The starting design is a nanobody set against a (2Fe-2S) ferredoxin domain-containing protein from Cryosericum. Its CDRs and neighbouring framework gather around a target phenylalanine, while CDR3 extends along a strand and onto a helix. All structures here are computed, and each effect on binding is judged from a model's assessment of the interface rather than measured.

Target sequence: MKSLYICMGSACHLKSAQSILDVFRRKIQEHQLEDVVELKGSFCLGMCAEAVPVKVNDTIVHGITVENASEMFDREVMPLIRGA

Starting nanobody, numbered sequentially along the chain: QVQLVESGGGLVQAGGSLRLSCTASGYTAEGQPNAWYRQAPGKERELVAAISDDDRPEYADSVKGRFTISRDNTKNTVSLQMDSLKPEDTAVYYCNALLNDRRTLRIDQFWGQGTQVTVSS

Structure prediction before any mutation:
């Protein structure tokens, strides 16, 4: 069981983080990953940037935005969920 | 019903200390991230301290070294020890919880009603 964290703690990211969470929720359900990964919120200090920080266990995935969330899940996040 | 109740606020002289507590009901706070925010009059609400799902603390630069966040899982409580208080720390302090519902894959955010901290010079 791996942990997929989405930073939700900054006022700058609140709406974007929720949208990215919704995309990731849908992707987890579509790929039947509910027993492989646990989707979690986190707090992150001082991170007022366009991209929302996302982490799989201890590995940070940079550059995730609302616009690219679906592509980034498939390209960057899924390999971390399925890999060792 | 999820509820967060803050306590421990009050009036204190600069250099003094206060301990805030946030008691959760309707869910188990262990293994969930929690945070303290504050809002001074006319300012945006800001994140002050956070404790991760694995009990790792983080602090805003303005409070680092003076504030300590901690969790007591037997009492379902998250606390903020505030030492060396300054007039700039005057604000309403809010407890916040992120609740992971593994069954529905939802992450809900809950706020307390706030507790006033006033630091006189």
């Amino acid at each position: 069981m791996k942990s997929l964290y989405i930073c939700m703690g900054s006022a700058c990211h609140l709406k974007s983080a929720q949208s990215i969470l919704d995309v990731f929720r849908r992707k987890i359900q579509e790929h039947q990953l509910e027993d492989v990964v646990e989707l979690k919120g986190s707090f992150c200090l001082g991170m007022c940037a366009e991209a929302v920080p996302v982490k799989v266990n201890d590995t940070i995935v940079h550059g995730i935005t609302v616009e690219n969330a679906s592509e980034m899940f498939d390209r960057e996040v899924m390999p971390l969920i399925r890999g060792a | 019903q999820v509820q967060l109740v803050e306590s421990g606020g009050g009036l204190v002289q600069a250099g003094g200390s206060l301990r805030l507590s946030c008691t959760a009901s309707g869910y188990t706070a262990e293994g969930q991230p929690n945070a303290w925010y504050r809002q001074a009059p006319g300012k945006e609400r800001e994140l002050v301290a956070a404790i991760s799902d694995d009990d790792r603390p983080e602090y805003a630069d303005s409070v680092k070294g003076r504030f300590t966040i901690s969790r007591d899982n037997t009492k379902n409580t998250v606390s903020l020890q505030m030492d060396s208080l300054k007039p700039e720390d005057t604000a309403v302090y809010y407890c916040n919880a992120l609740l992971n519902d593994r069954r529905t894959l939802r992450i809900d955010q809950f706020w307390g009603q706030g507790t006033q901290v006033t630091v006189s010079s």

That phenylalanine, target F43, is surrounded by binder P33, A35, Y37, L47, A50, N96 and L98. Binder D53 hydrogen-bonds to target Y5 and forms a salt bridge with target K40, and binder L105 rests on the helix at target R25, I28 and Q29. Each trial is compared with the best design so far, called the template.

Trial 1 changes I to V at position 107 in CDR3 and is expected to enhance affinity. The isoleucine lies against target M8, L21, L39, K40 and G41. Valine keeps all of these except L39, which binder L105 picks up. The shorter branched side chain may fit more easily between helix and strand while staying hydrophobic. V107 enters the template.

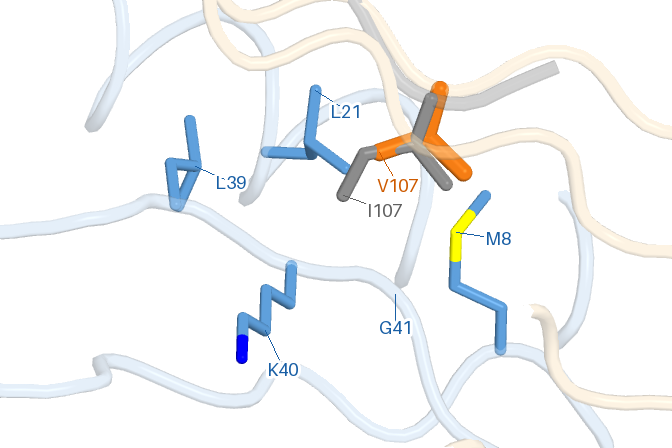
I to V at position 107, with the old side chain gray, the new one orange, and target M8, L21, L39, K40 and G41 blue. Only one of the repeated predictions is pictured each time, with dashes for its possible hydrogen bonds; a bond that most other predictions lack is treated as absent in the text.

Trial 2 combines R to L at position 106 with V to P at position 107, and the pair is expected to reduce affinity. Leucine removes a positive charge near target R25 but hardly reaches that residue, and proline loses the valine's contact with target M8. Proline also restricts the backbone, which may outweigh any relief from repulsion, although neither mutation is tested alone. The template stays as it is.

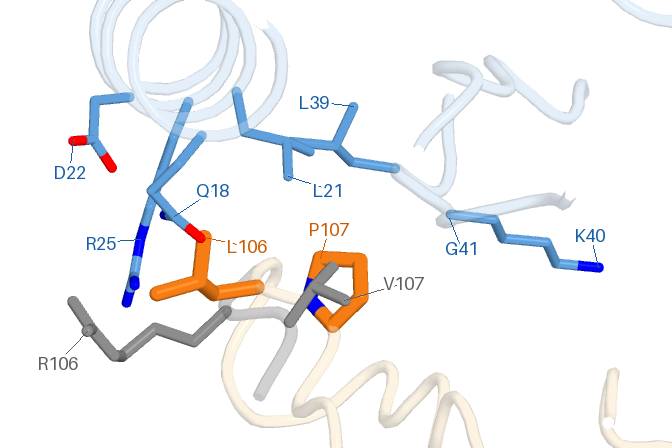
R to L at position 106 and V to P at position 107, near target L21, R25, K40 and G41.

In trial 3, Y to E at position 59 and N to Y at position 100 are together expected to reduce affinity. Either residue at 59 only grazes target L45. In the template, binder N100 lies against target K40 and hydrogen-bonds to the backbone of target G41. Tyrosine trades these for contact with target E38 and L39, while binder R102 loses E38. The ring may be too bulky here, and neither mutation is kept.

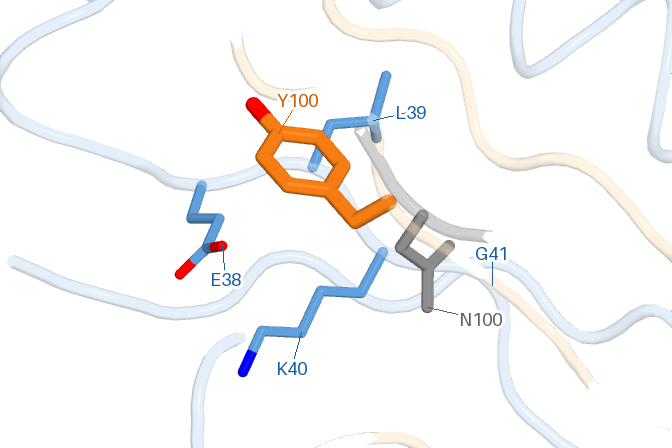
N to Y at position 100, beside target E38, L39, K40 and G41.

Trial 4 makes E to M at position 58 and N to S at position 100, which is expected to enhance affinity. In CDR2, the glutamate contacts only target L45, whereas methionine reaches target F43, C44 and L45. A flexible nonpolar chain plausibly suits this hydrophobic patch better than a carboxylate does. Serine stays against target K40 without the bond to G41, and binder Q109 gains a hydrogen bond to the backbone of target M8. The credit cannot be divided, and both mutations are carried forward.

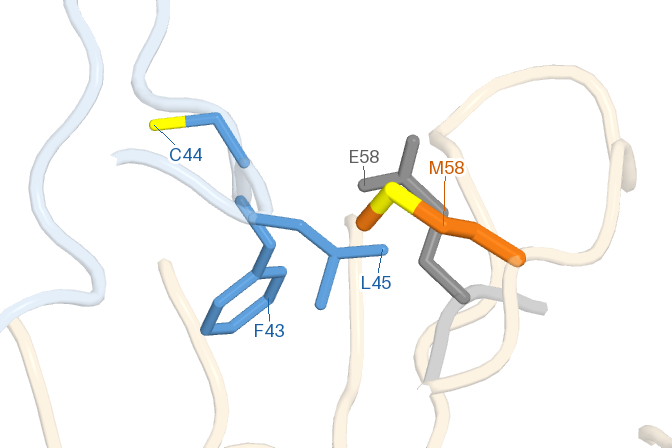
E to M at position 58, with target F43, C44 and L45.

Trial 5 pairs N to S at position 34 with L to V at position 99, and enhanced affinity is expected. Position 34 only brushes target F43 before and after, and position 99 has no consistent target contact. Binder V107 gains contact with target L39, so the mutations may act through loop shape, but their own contacts do not explain the result. Both join the template.

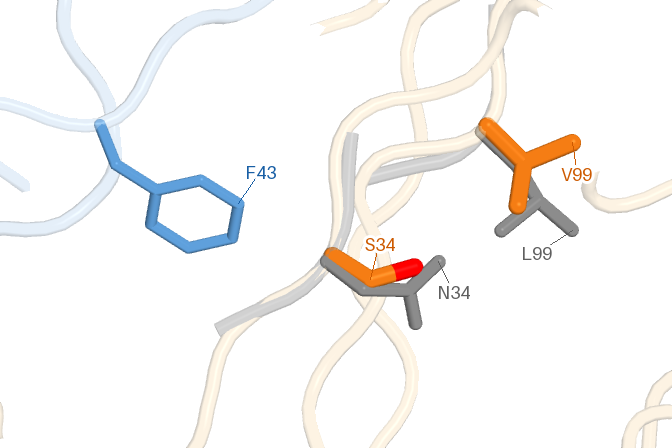
N to S at position 34 and L to V at position 99, with target F43.

Trial 6, R to F at position 102, is expected to reduce affinity. The arginine in CDR3 lies against target E38, while phenylalanine finds no lasting partner, and binder V107 loses target L39. A long, positively charged side chain is probably a better neighbour for the glutamate than an aromatic ring. R102 stays.

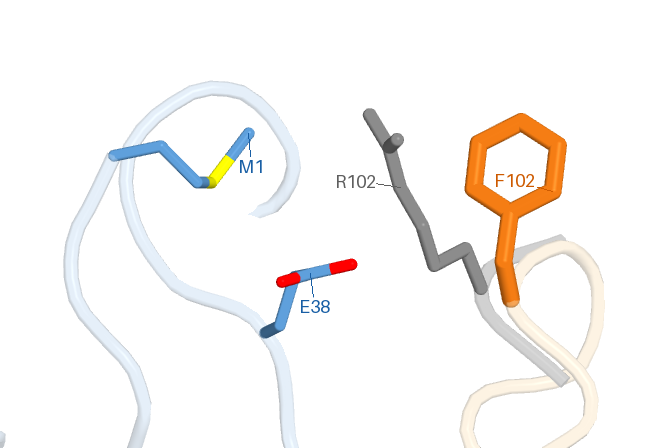
R to F at position 102, with target M1 and E38.

In trial 7, A to V at position 29 and D to Y at position 54 are expected to leave affinity about the same. Neither original residue engages the target, and the new tyrosine only skims target Y5 and K55. A salt bridge present in the template, between binder R56 and target D58, disappears at no evident cost. Neither mutation is adopted.

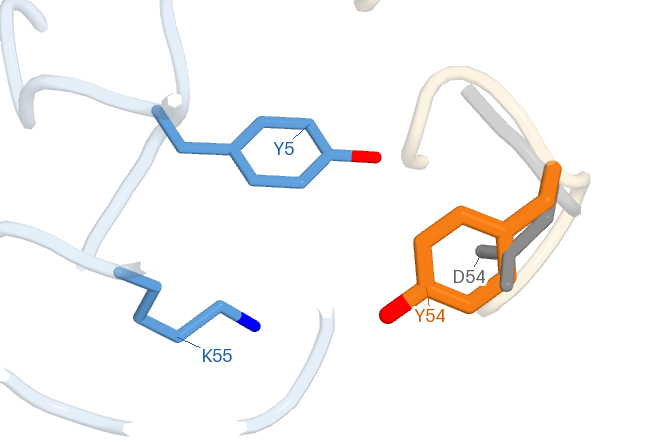
D to Y at position 54, with target Y5 and K55.

Trial 8 introduces S to L at position 100 and R to L at position 106, a combination expected to reduce affinity greatly. In the current template, S100 hydrogen-bonds to the backbone of target L39 and touches target K40, while R106 sits near target R25. The variant cannot be placed reliably on the target, so its contacts are unknown. Leucine is larger than serine and has no hydroxyl, which may matter, but either mutation could contribute. Both are dropped.

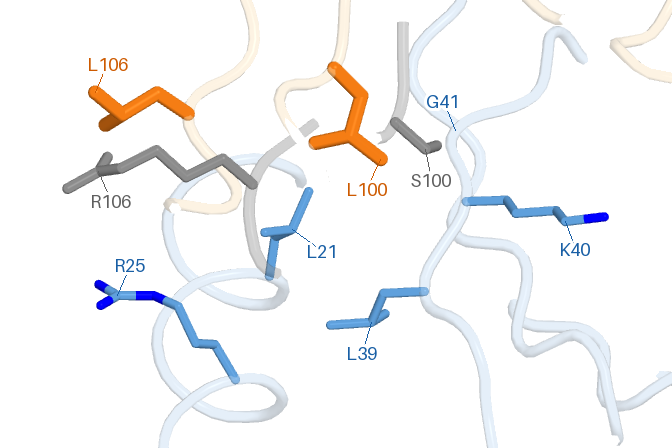
S to L at position 100 and R to L at position 106, with target L21, R25, L39, K40 and G41.

With Y to R at position 59, trial 9 is expected to make little difference to affinity. Arginine, like tyrosine, sits at the very edge of target L45. Binder R56 comes near the like-charged target K55 without a clear penalty. Position 59 appears peripheral, and the template keeps its tyrosine.

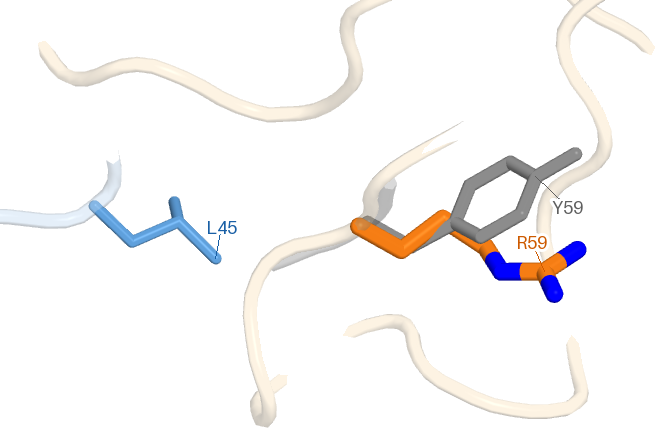
Y to R at position 59, beside target L45.

Trial 10 combines A to S at position 35 with S to K at position 100, and a large reduction in affinity is expected. The template's A35 touches target F43 and its S100 bonds to the target strand, but the variant has no dependable binding arrangement to compare. A hydroxyl may be unwelcome beside the aromatic ring, and lysine would bring length and positive charge close to target K40. These remain inferences, and neither mutation is kept.

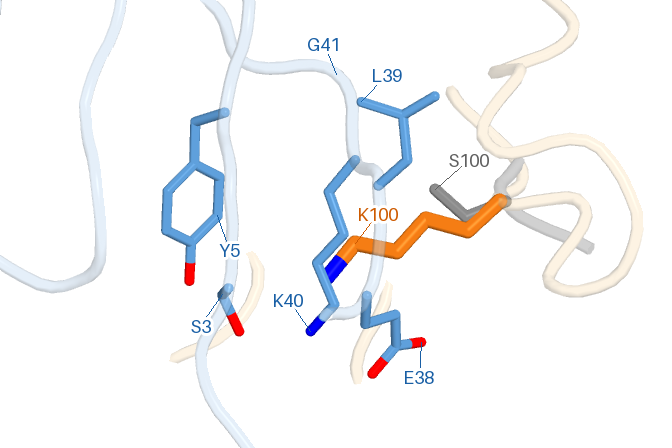
S to K at position 100, laid onto the earlier design's pose, with target Y5, E38, L39, K40 and G41.

In trial 11, P to L at position 33 and S to N at position 100 are expected to reduce affinity sharply. Leucine keeps the proline's contact with target F43 and adds target S42. Asparagine remains against target K40 but lacks the serine's bond to L39. Binder D53 also leaves target Y5, and the bridge from binder R56 to target D58 is lost, suggesting a disturbance that reaches CDR2. The template is unchanged.

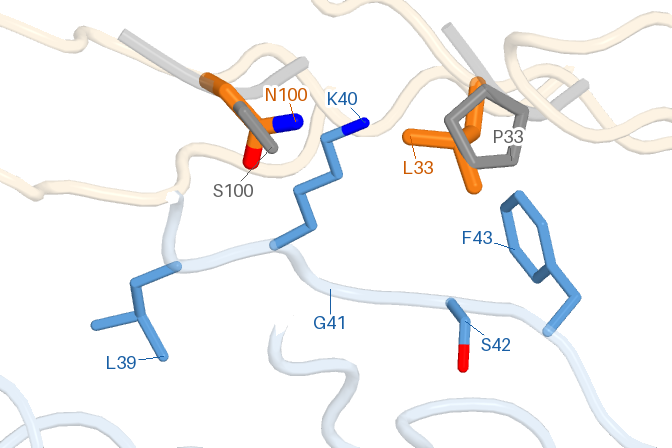
P to L at position 33 and S to N at position 100, along target L39 to F43.

Trial 12 tests A to V at position 29 alone, with essentially no change in affinity expected. Neither side chain at this CDR1 position holds a contact with the target, in agreement with trial 7. A29 remains.

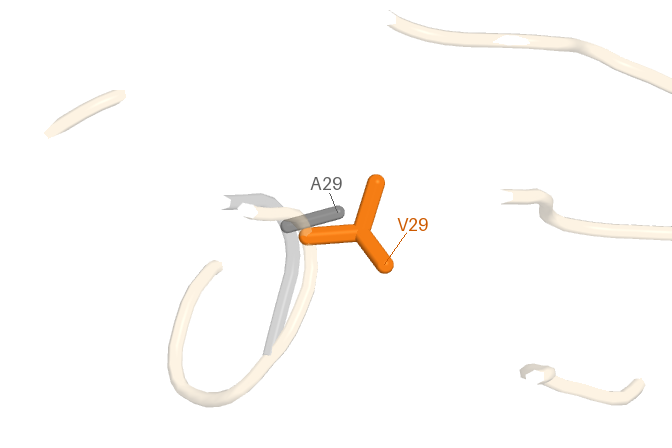
A to V at position 29, with no target residue close enough to be drawn.

Trial 13 isolates P to L at position 33, which is expected to reduce affinity greatly. Proline touches only target F43, while leucine spreads over target G41, S42 and F43, and binder V107 loses target L39. Wider contact evidently need not mean better fit: the compact, rigid proline may hold CDR1 in a shape that accommodates the target ring. This mutation could suffice to explain trial 11, and P33 stays.

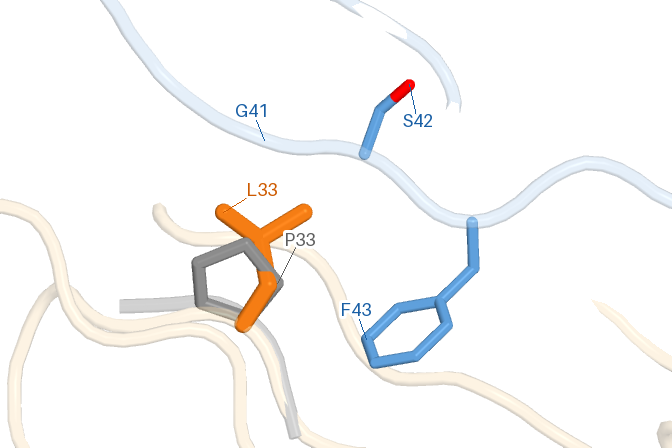
P to L at position 33, with target G41, S42 and F43.

Trial 14 makes T to S at position 28 and D to N at position 101, and expected affinity is about level. Neither position has a stable contact with the target before or after, so these conservative substitutions have little to disturb. They are not carried forward.

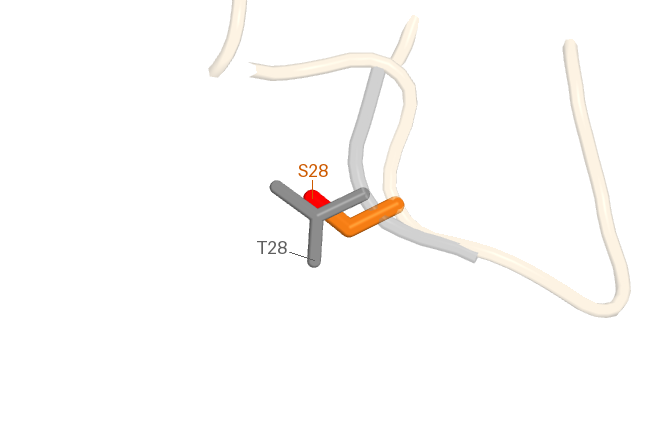
T to S at position 28, with no target residue near enough to show.

Trial 15, S to Q at position 100, is expected to reduce affinity. Glutamine still touches target K40, but its hydrogen bond goes to the backbone of target G41 instead of L39. Target L39 also exchanges binder V107 for L105, and binder R56 loses its salt bridge. As a lone mutation, this suggests that a short polar side chain seats CDR3 better than a longer one, consistent with the other variants here. S100 is retained.

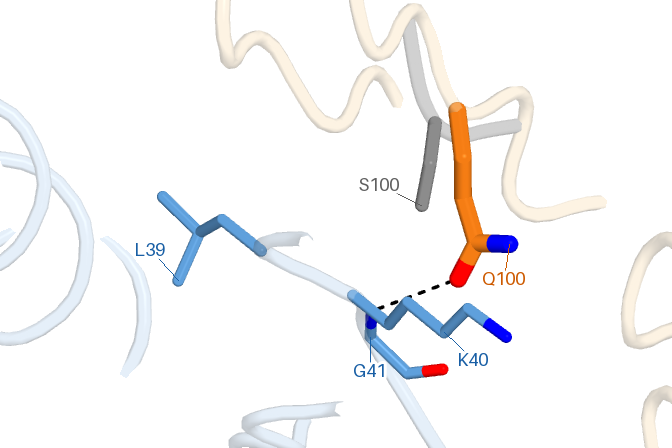
S to Q at position 100, beside target L39, K40 and G41.

In trial 16, S to G at position 34 comes with L to I at position 105, and reduced affinity is expected. Position 34 remains marginal to target F43. Isoleucine keeps target R25, I28 and Q29 and adds L39, but the hydrogen bond from the binder backbone to R25 is gone. Branching near the backbone may shift CDR3, or glycine may loosen CDR1. The trial cannot separate these, and both are set aside.

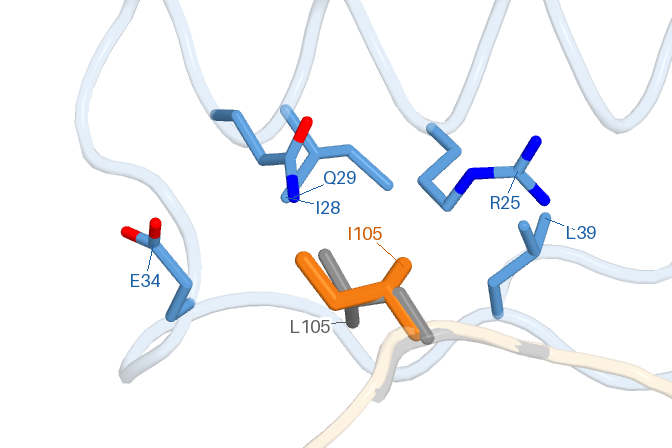
L to I at position 105, with target R25, I28, Q29, E34 and L39.

Trial 17 joins D to Y at position 54 with D to N at position 101 and is expected to leave affinity much as it is. The tyrosine makes only glancing contact with target S3 and Y5, and position 101 stays unengaged. As in trial 7, binder R56 loses target D58 without apparent harm. The template stands.

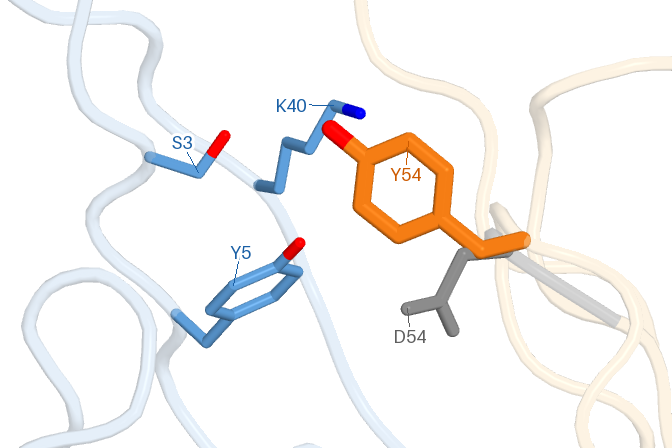
D to Y at position 54, with target S3, Y5 and K40.

The best design overall is the template from trial 5: QVQLVESGGGLVQAGGSLRLSCTASGYTAEGQPSAWYRQAPGKERELVAAISDDDRPMYADSVKGRFTISRDNTKNTVSLQMDSLKPEDTAVYYCNALVSDRRTLRVDQFWGQGTQVTVSS

It carries N to S at position 34, E to M at position 58, L to V at position 99, N to S at position 100 and I to V at position 107. Together these are expected to enhance affinity greatly over the start, and the predicted interface is moderately confident.

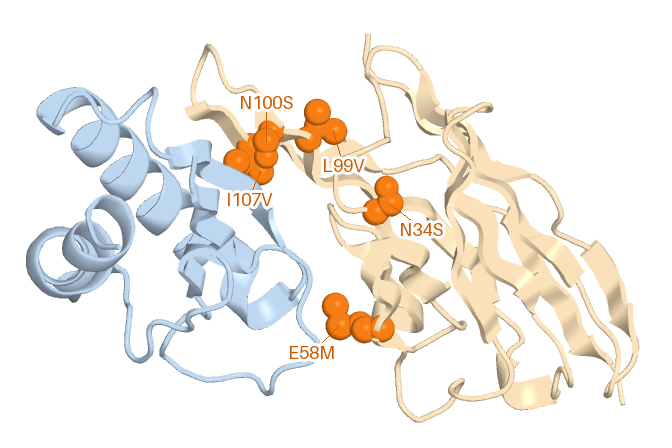
The final complex, with the target pale blue, the binder pale orange and the side chains that differ from the start as orange spheres.

Against this target, the predictions favor a close, largely nonpolar enclosure for target F43, built from binder P33, A35, Y37, A50, N96 and L98, with M58 extending it to target C44 and L45. Along the target's strands, they favor small, polar S100 beside target L39 and K40, R102 next to target E38, and D53 engaging target Y5 and K40. Toward the helix, the preferred binder residues are hydrophobic: L105 with its backbone bond to target R25, and compact V107 against target M8 and L21. Binder S34 and V99 are worth keeping as a pair, while positions 28, 29, 54, 59 and 101 accept some substitutions with little predicted effect. The predictions argue against leucine at 33, longer side chains at 100 and phenylalanine at 102 and, from paired mutations only, against glycine at 34, serine at 35, isoleucine at 105, leucine at 106 and proline at 107.